# Mutating a nanobody against an acyl carrier protein

The target is an acyl carrier protein from Aquificota: MVKVEDIIALIGEIESLKDKVKSLDPSASVYEQGIDSLDMLSVFLAIQEKYGIDIPDEDIPNLTSIKDIVEYINDRKG

The starting binder is this nanobody: QVQLQESGGGLVQAGGSLRLSCAASGRTDSIHNLGWFRQAPGTEREFVAAIDTLLGITYYADSVKGRFTISIDKAKNTVYLQMNSLKPEDTAVYYCAATDSGNPYAEYDYWGQGTQVTVSS

The two are predicted to dock like this:
């Protein structure tokens, strides 16, 4: 099962985000915490590669918090 | 060199609806966020809503959440603001704006001329 800490670690591997990730509230929108959509595109691409899932464009606007992302991955992995 | 043209403003009764449109033209490929702002006489211009052009993430001022919906038609380079359950305090000139910043709350560089929305009680 993927956990919040796993997604935090993945985000932390992205150079532009590594200094911000430790202060993120996992239940709040990353976009309201200063993360922009270009950075989050990189995160979504990394998630697809690491977990072998496809995230359709229509699902992306609903995945705004780390907790939402974790729940989504676990639902898709079974 | 981005031009923005608003339309769809008008007079409407409280509780009614309007849909604003903003057509963007020129060098739009660098635009990261498109938004709506409003200004009533004697007040500062205030943020209403924004949508990013990359992931479609939407942002709303607290005063309009649940009543207004921003959307974009990328093929037409047009952003829309659907305004439902309108109140007299929504009366303002509504401005379309664009920025190349990924931050929807940054300063916007391009502005339309504005369209008047008047909500009568």
């Amino acid at each position: 099962m993927v956990k919040v800490e796993d997604i935090i670690a993945l985000i932390g591997e992205i150079e532009s985000l590594k200094d911000k990730v430790k202060s993120l509230d996992p239940s709040a929108s990353v976009y309201e915490q200063g993360i922009d959509s270009l950075d989050m595109l990189s995160v979504f691409l990394a998630i697809q590669e690491k977990y072998g899932i496809d995230i359709p464009d229509e699902d992306i606007p609903n995945l705004t918090s780390i907790k939402d992302i974790v729940e989504y991955i676990n639902d898709r992995k079974g | 060199q981005v031009q923005l043209q608003e339309s769809g403003g008008g007079l409407v009764q409280a509780g009614g609806s309007l849909r604003l449109s903003c057509a963007a033209s020129g060098r739009t490929d660098s635009i990261h966020n498109l938004g709506w702002f409003r200004q009533a006489p004697g007040t500062e211009r205030e943020f209403v809503a924004a949508i990013d052009t990359l992931l479609g993430i939407t942002y709303y001022a607290d005063s309009v959440k649940g009543r207004f919906t921003i959307s974009i038609d990328k093929a037409k380079n047009t952003v829309y603001l659907q305004m439902n359950s309108l109140k007299p305090e929504d009366t303002a000139v509504y401005y379309c704006a664009a920025t190349d910043s990924g931050n929807p709350y940054a300063e916007y560089d391009y502005w339309g001329q504005g369209t008047q929305v008047t909500v009568s009680s």

Numbering runs sequentially along each chain, without an antibody scheme. At the start, the binder's CDR2 loop lies against target helices: L54, L55, I57 and Y59 meet a largely hydrophobic surface formed by target Y31, L38, M40, L41, F44 and I60. Binder D52 and H32, the latter in CDR1, hydrogen-bond to target S37.

Every structure here is a prediction, and every statement about binding is inferred from those predictions rather than measured. Each trial mutates the incumbent, the best design so far, and is compared with it. Mutations are always on the binder and carry forward only after a predicted gain.

## I57V+P104A

What does I57V+P104A do across CDR2 and CDR3? It brings a predicted gain and becomes the incumbent. V57 packs against target Y31 as isoleucine did, and position 104 makes no lasting contact either way. Elsewhere, binder L55 reaches Y31, while target S37 trades its hydrogen bonds with binder H32 and D52 for bonds to the G102 backbone. Removing proline may let CDR3 settle differently, but neither mutation is tested alone.

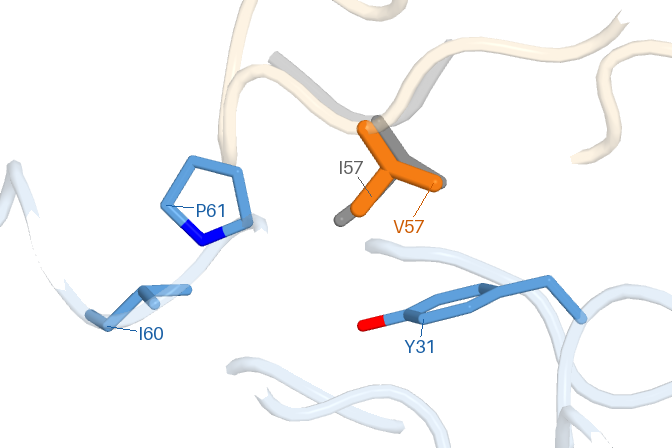
I57V near target Y31, I60 and P61, with the old side chain gray, the new one orange and target residues blue. These views use one predicted model apiece and draw its polar contacts as dashes; the text counts only contacts that most of the models share.

## L55F+G102A

How does the added bulk of L55F+G102A fare? The result is a predicted loss, with no reliable placement of the binder. In the incumbent, L55 nestles among target Y31, S37, M40, L41, F44 and I60, and G102 bonds to S37. A rigid ring may fit the leucine's pocket poorly, though the effects cannot be separated.

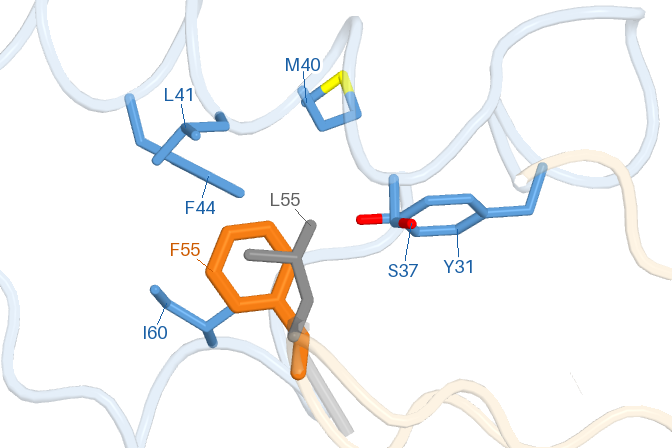
L55F among target Y31, S37, M40, L41, F44 and I60.

## Y105N

What follows from Y105N in CDR3? A large predicted loss follows. The tyrosine both rests against target E32 and hydrogen-bonds to it, whereas the mutant finds no dependable pose. Asparagine can donate hydrogen bonds but probably lacks the reach and packing surface.

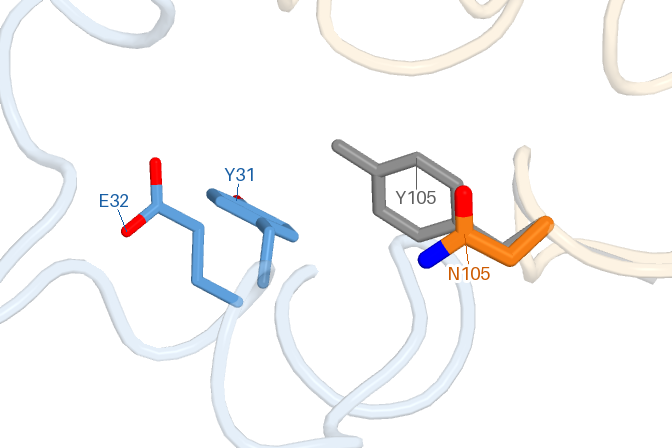
Y105N beside target Y31 and E32.

## G56P+Y105F

What about G56P+Y105F? The pair gives a large predicted loss, leaving the binding position uncertain. Phenylalanine keeps the ring but lacks the hydroxyl for bonding to target E32. G56 only grazes target P61, yet proline could distort CDR2, so either mutation may be responsible.

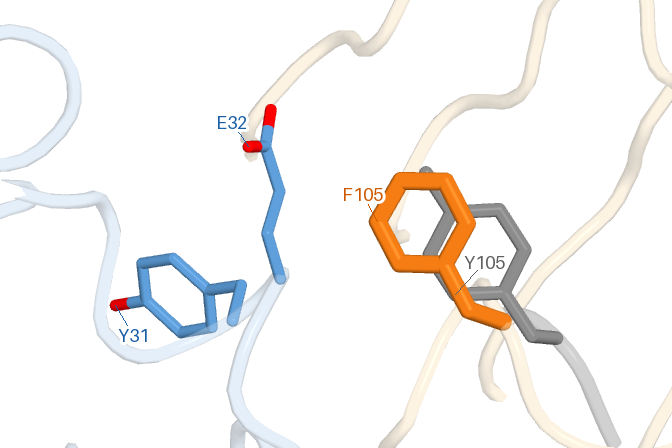
Y105F beside target Y31 and E32.

## L54I+Y59K

How does CDR2 respond to L54I+Y59K? The predicted loss is large, and no convincing complex forms. In the incumbent, L54 leans on target L38 and Y59 on target Y31. Isoleucine branches closer to the backbone and lysine replaces a ring with a flexible, charged chain, so both contacts may suffer.

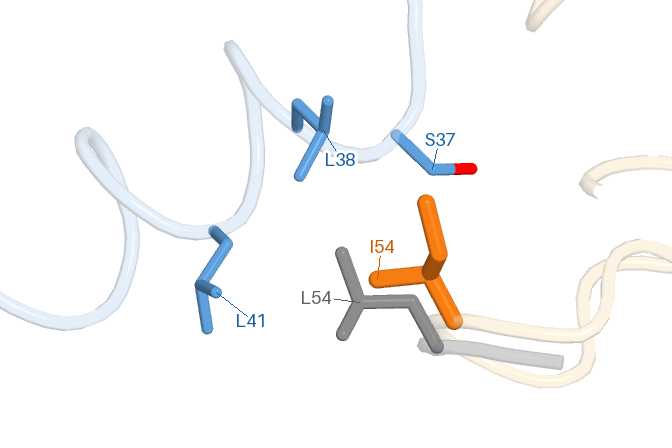
L54I near target S37, L38 and L41.

## L54F+L55P

What happens when L54F+L55P replaces both neighboring leucines? This is a large predicted loss, without a trustworthy pose. Phenylalanine changes the shape facing target L38, while proline probably cannot reach into the pocket around target M40 and F44.

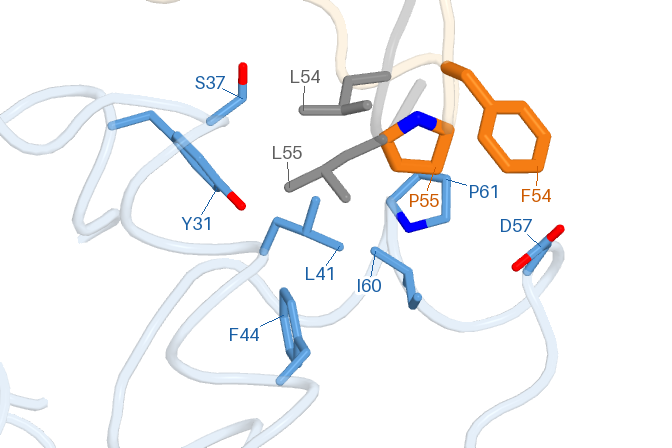
L54F+L55P laid onto the incumbent's pose, near target Y31, S37, L41, F44, D57, I60 and P61.

## G56A+Y105D

Where does G56A+Y105D lead? It leads to a large predicted loss and an unresolved interface. Aspartate removes the ring and puts negative charge near target E32, likely repelling the former partner. The effect of alanine near target P61 is not isolated.

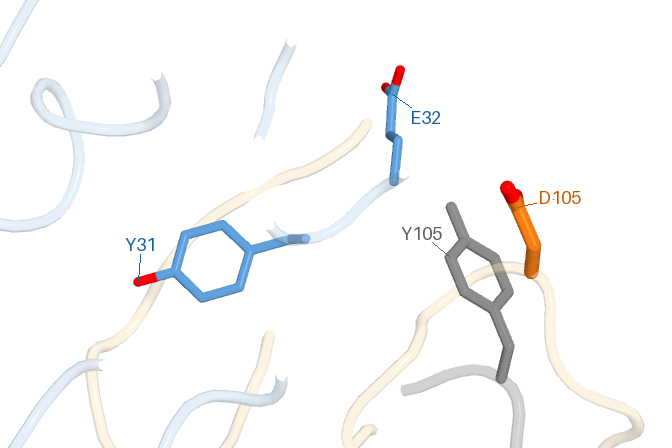
Y105D beside target Y31 and E32.

## L54V+L55V

What does shortening both leucines with L54V+L55V do? It produces a predicted loss. V54 merely brushes target S37, L38 and L41. V55 keeps target Y31, S37 and I60 but loses M40, L41 and F44, suggesting that valine underfills the pocket. Binder D52 regains its bond to S37 and Y59 meets target E32, but G102 loses its bonds to S37.

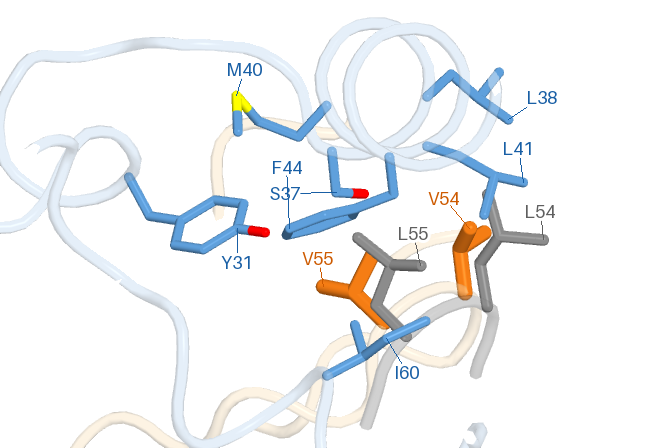
L54V+L55V among target Y31, S37, L38, M40, L41, F44 and I60.

## H32I

How does H32I in CDR1 compare? It is a predicted gain and makes a new incumbent. Histidine lay against target L38, whereas isoleucine has no persistent target contact. Binder D52 recovers its hydrogen bond to target S37 and L54 now packs there too, while G102 keeps only its backbone-to-backbone bond. The benefit seems indirect, perhaps from better seating of CDR2.

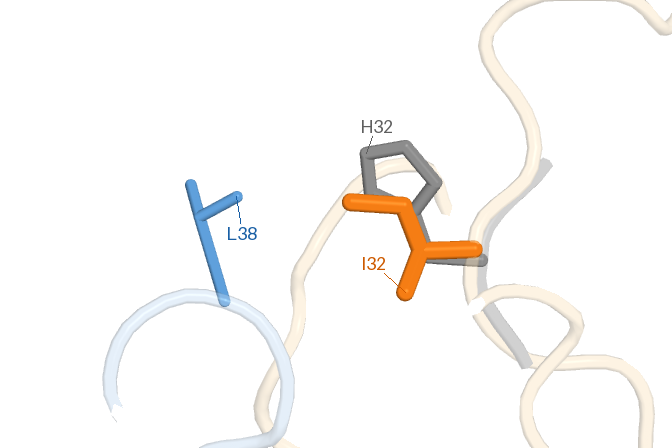
H32I near target L38.

## L54E+G102Y

What comes of L54E+G102Y? A large loss is predicted, and the binder cannot be placed with confidence. Glutamate brings charge where leucine covered target S37 and L38. Tyrosine may also crowd the spot where G102 approached the S37 backbone.

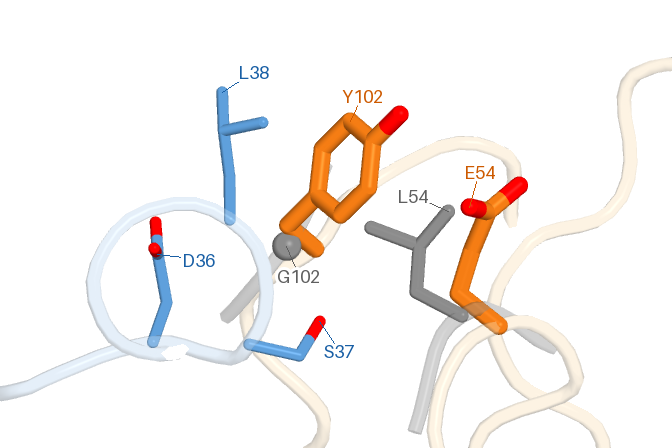
L54E+G102Y near target D36, S37 and L38.

## L55P

What does L55P do alone? It causes a large predicted loss, with no credible pose. Changing this one residue is therefore enough to upset the modelled complex. Proline probably gives up the packing against target M40, L41, F44 and I60, and may also bend the loop.

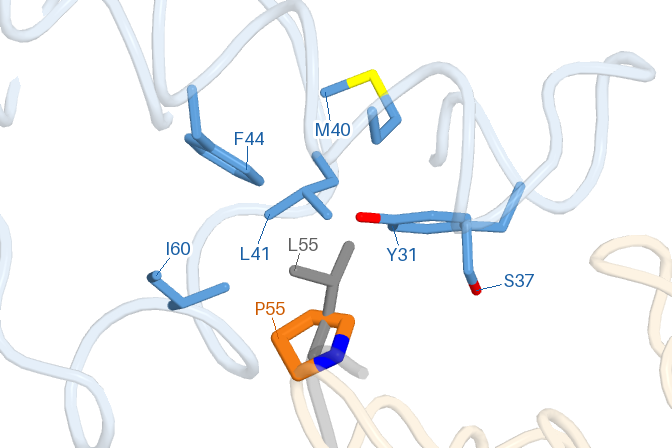
L55P laid onto the incumbent's pose, among target Y31, S37, M40, L41, F44 and I60.

## L55K+Y105L

How does L55K+Y105L turn out? The outcome is a large predicted loss and an uncertain complex. Lysine would bury a charge in the hydrophobic pocket that L55 fills, and leucine at 105 cannot replace tyrosine's hydrogen bond to target E32. Either could suffice.

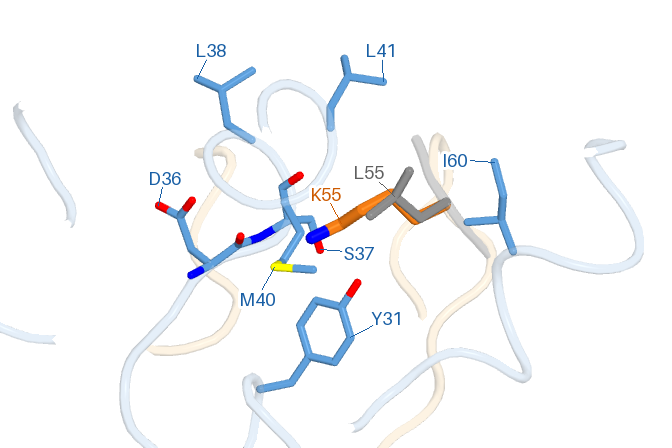
L55K laid onto the incumbent's pose, near target Y31, D36, S37, L38, M40, L41 and I60.

## L55I+Y59R

What is the effect of L55I+Y59R? Again the predicted loss is large, with no settled binding position. Isoleucine keeps leucine's size but may fit the pocket differently, and arginine removes the aromatic ring against target Y31. The pairing leaves isoleucine's own effect open.

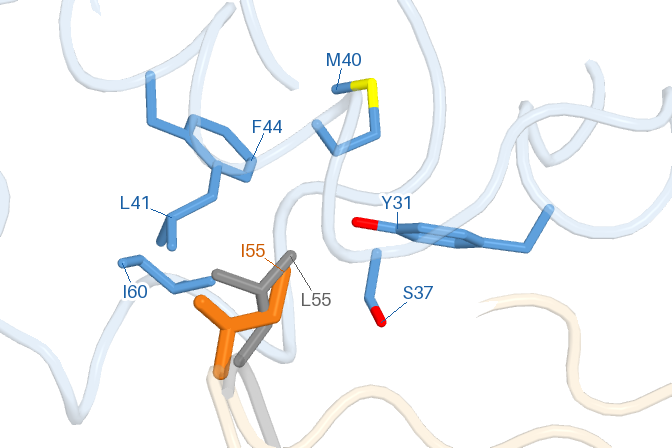
L55I among target Y31, S37, M40, L41, F44 and I60.

## L54Y+G56R

How do the bigger side chains of L54Y+G56R fare? They bring a large predicted loss. Where leucine packed against target S37 and L38, Y54 only skims L38. R56 touches target P61 as lightly as glycine did. The weaker packing at 54 may contribute, as may losing glycine's flexibility.

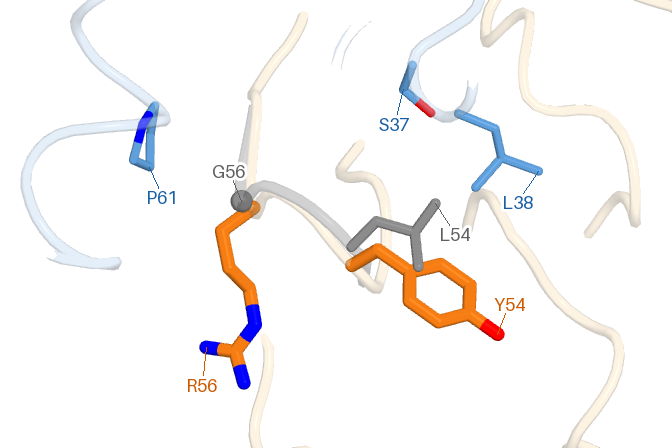
L54Y+G56R near target S37, L38 and P61.

## Y59F

What changes with Y59F? Predicted binding stays about level, so the incumbent keeps its tyrosine. Both rings pack against target Y31, suggesting that the hydroxyl adds little here.

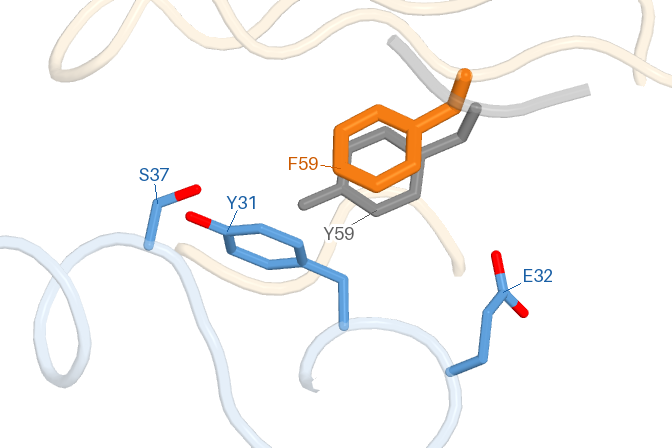
Y59F near target Y31, E32 and S37.

## D52N

What does swapping acid for amide with D52N do? It yields a large predicted loss, and no reliable pose remains. D52 packs against target S37 and hydrogen-bonds to it. Asparagine is similar in size but neutral, with a donor replacing one acceptor, so the charged carboxylate seems important for this bond or for the loop's shape.

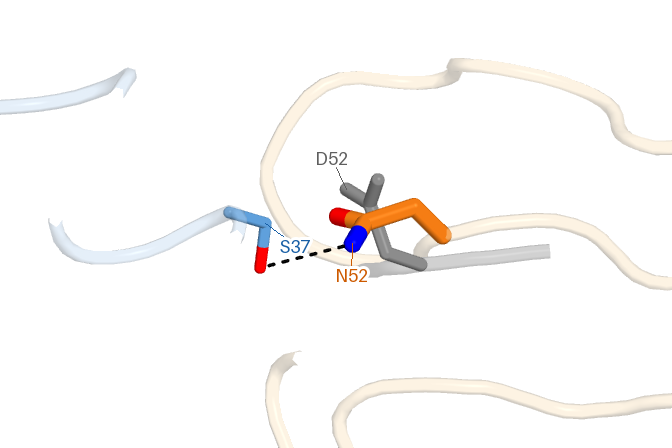
D52N beside target S37.

## S101D+G102A

How does CDR3 take S101D+G102A? The pair earns a predicted gain and becomes the incumbent. A102 packs against target D36 and L38 in place of glycine's backbone bond to S37, and binder L55 loses contact with target Y31. Position 101 has no steady contact before or after. The new methyl group plausibly helps, but aspartate may share the credit. The earlier loss with L55F+G102A thus does not rule out alanine.

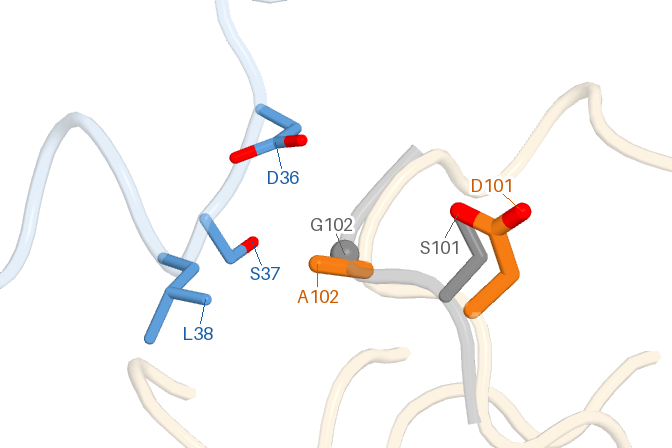
S101D+G102A near target D36, S37 and L38.

## G56L+Y105S

What results from G56L+Y105S? The prediction is a large loss, with the binder's placement in doubt. Serine keeps a hydroxyl but is probably too short to take over tyrosine's contacts with target E32. Leucine near target P61 could also strain CDR2.

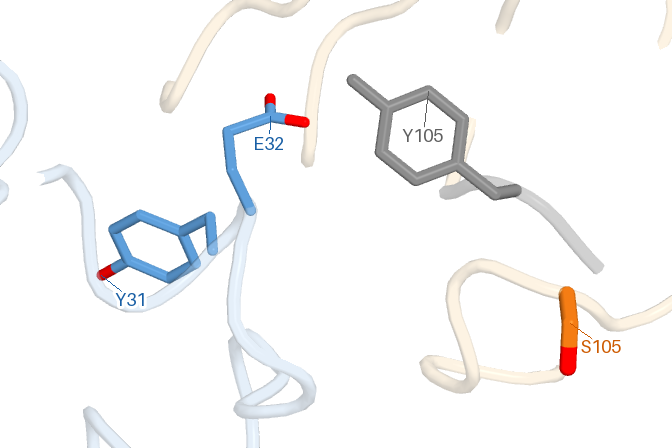
Y105S laid onto the incumbent's pose, beside target Y31 and E32.

## L54K

What does L54K do alone? It gives a large predicted loss and no convincing pose. Leucine covered target S37 and L38, and a flexible, charged lysine is probably a poor substitute against that partly hydrophobic surface.

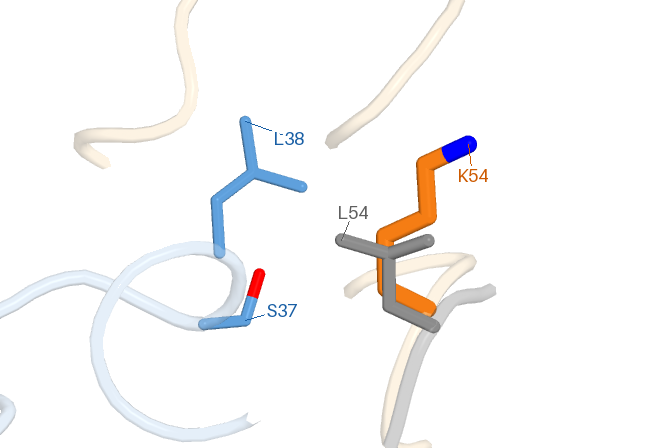
L54K near target S37 and L38.

## The final design

The best design carries H32I+I57V+S101D+G102A+P104A. It shows a large predicted gain over the start, with moderate confidence in the modelled interface.

Its sequence is: QVQLQESGGGLVQAGGSLRLSCAASGRTDSIINLGWFRQAPGTEREFVAAIDTLLGVTYYADSVKGRFTISIDKAKNTVYLQMNSLKPEDTAVYYCAATDDANAYAEYDYWGQGTQVTVSS

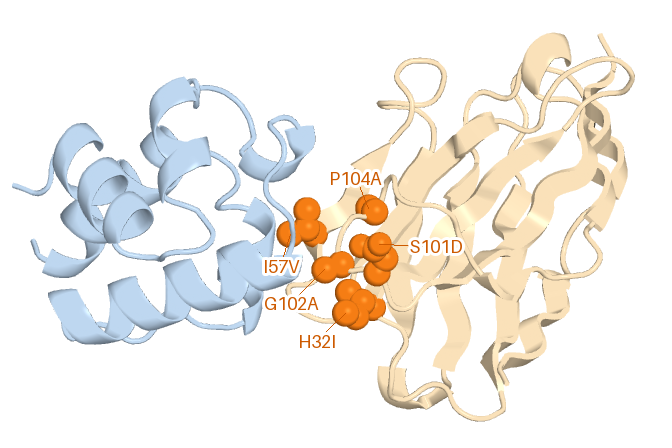
The whole final complex, with the target pale blue, the binder pale orange and side chains that differ from the start as orange spheres.

## What this target wants

The predictions favor two leucines in CDR2: L55 in the pocket of target S37, M40, L41, F44 and I60, and L54 against target S37 and L38. They also favor aspartate at binder position 52, bonded to S37, and tyrosine at 105, with the length and hydroxyl to engage target E32.

Target Y31 is met by binder V57 and an aromatic ring at 59, where tyrosine and phenylalanine do about equally well. Facing target D36 and L38, a small alanine at 102 is favored in combination with D101. Isoleucine at 32 appears to help indirectly.

The predictions argue against charge or altered shape at 54 and 55, asparagine at 52, and replacing Y105. The clearest evidence comes from the single mutations L54K, L55P, D52N and Y105N. Replacing G56 or placing a positive charge at 59 also accompanies predicted losses, but only in pairs, so those cautions are weaker.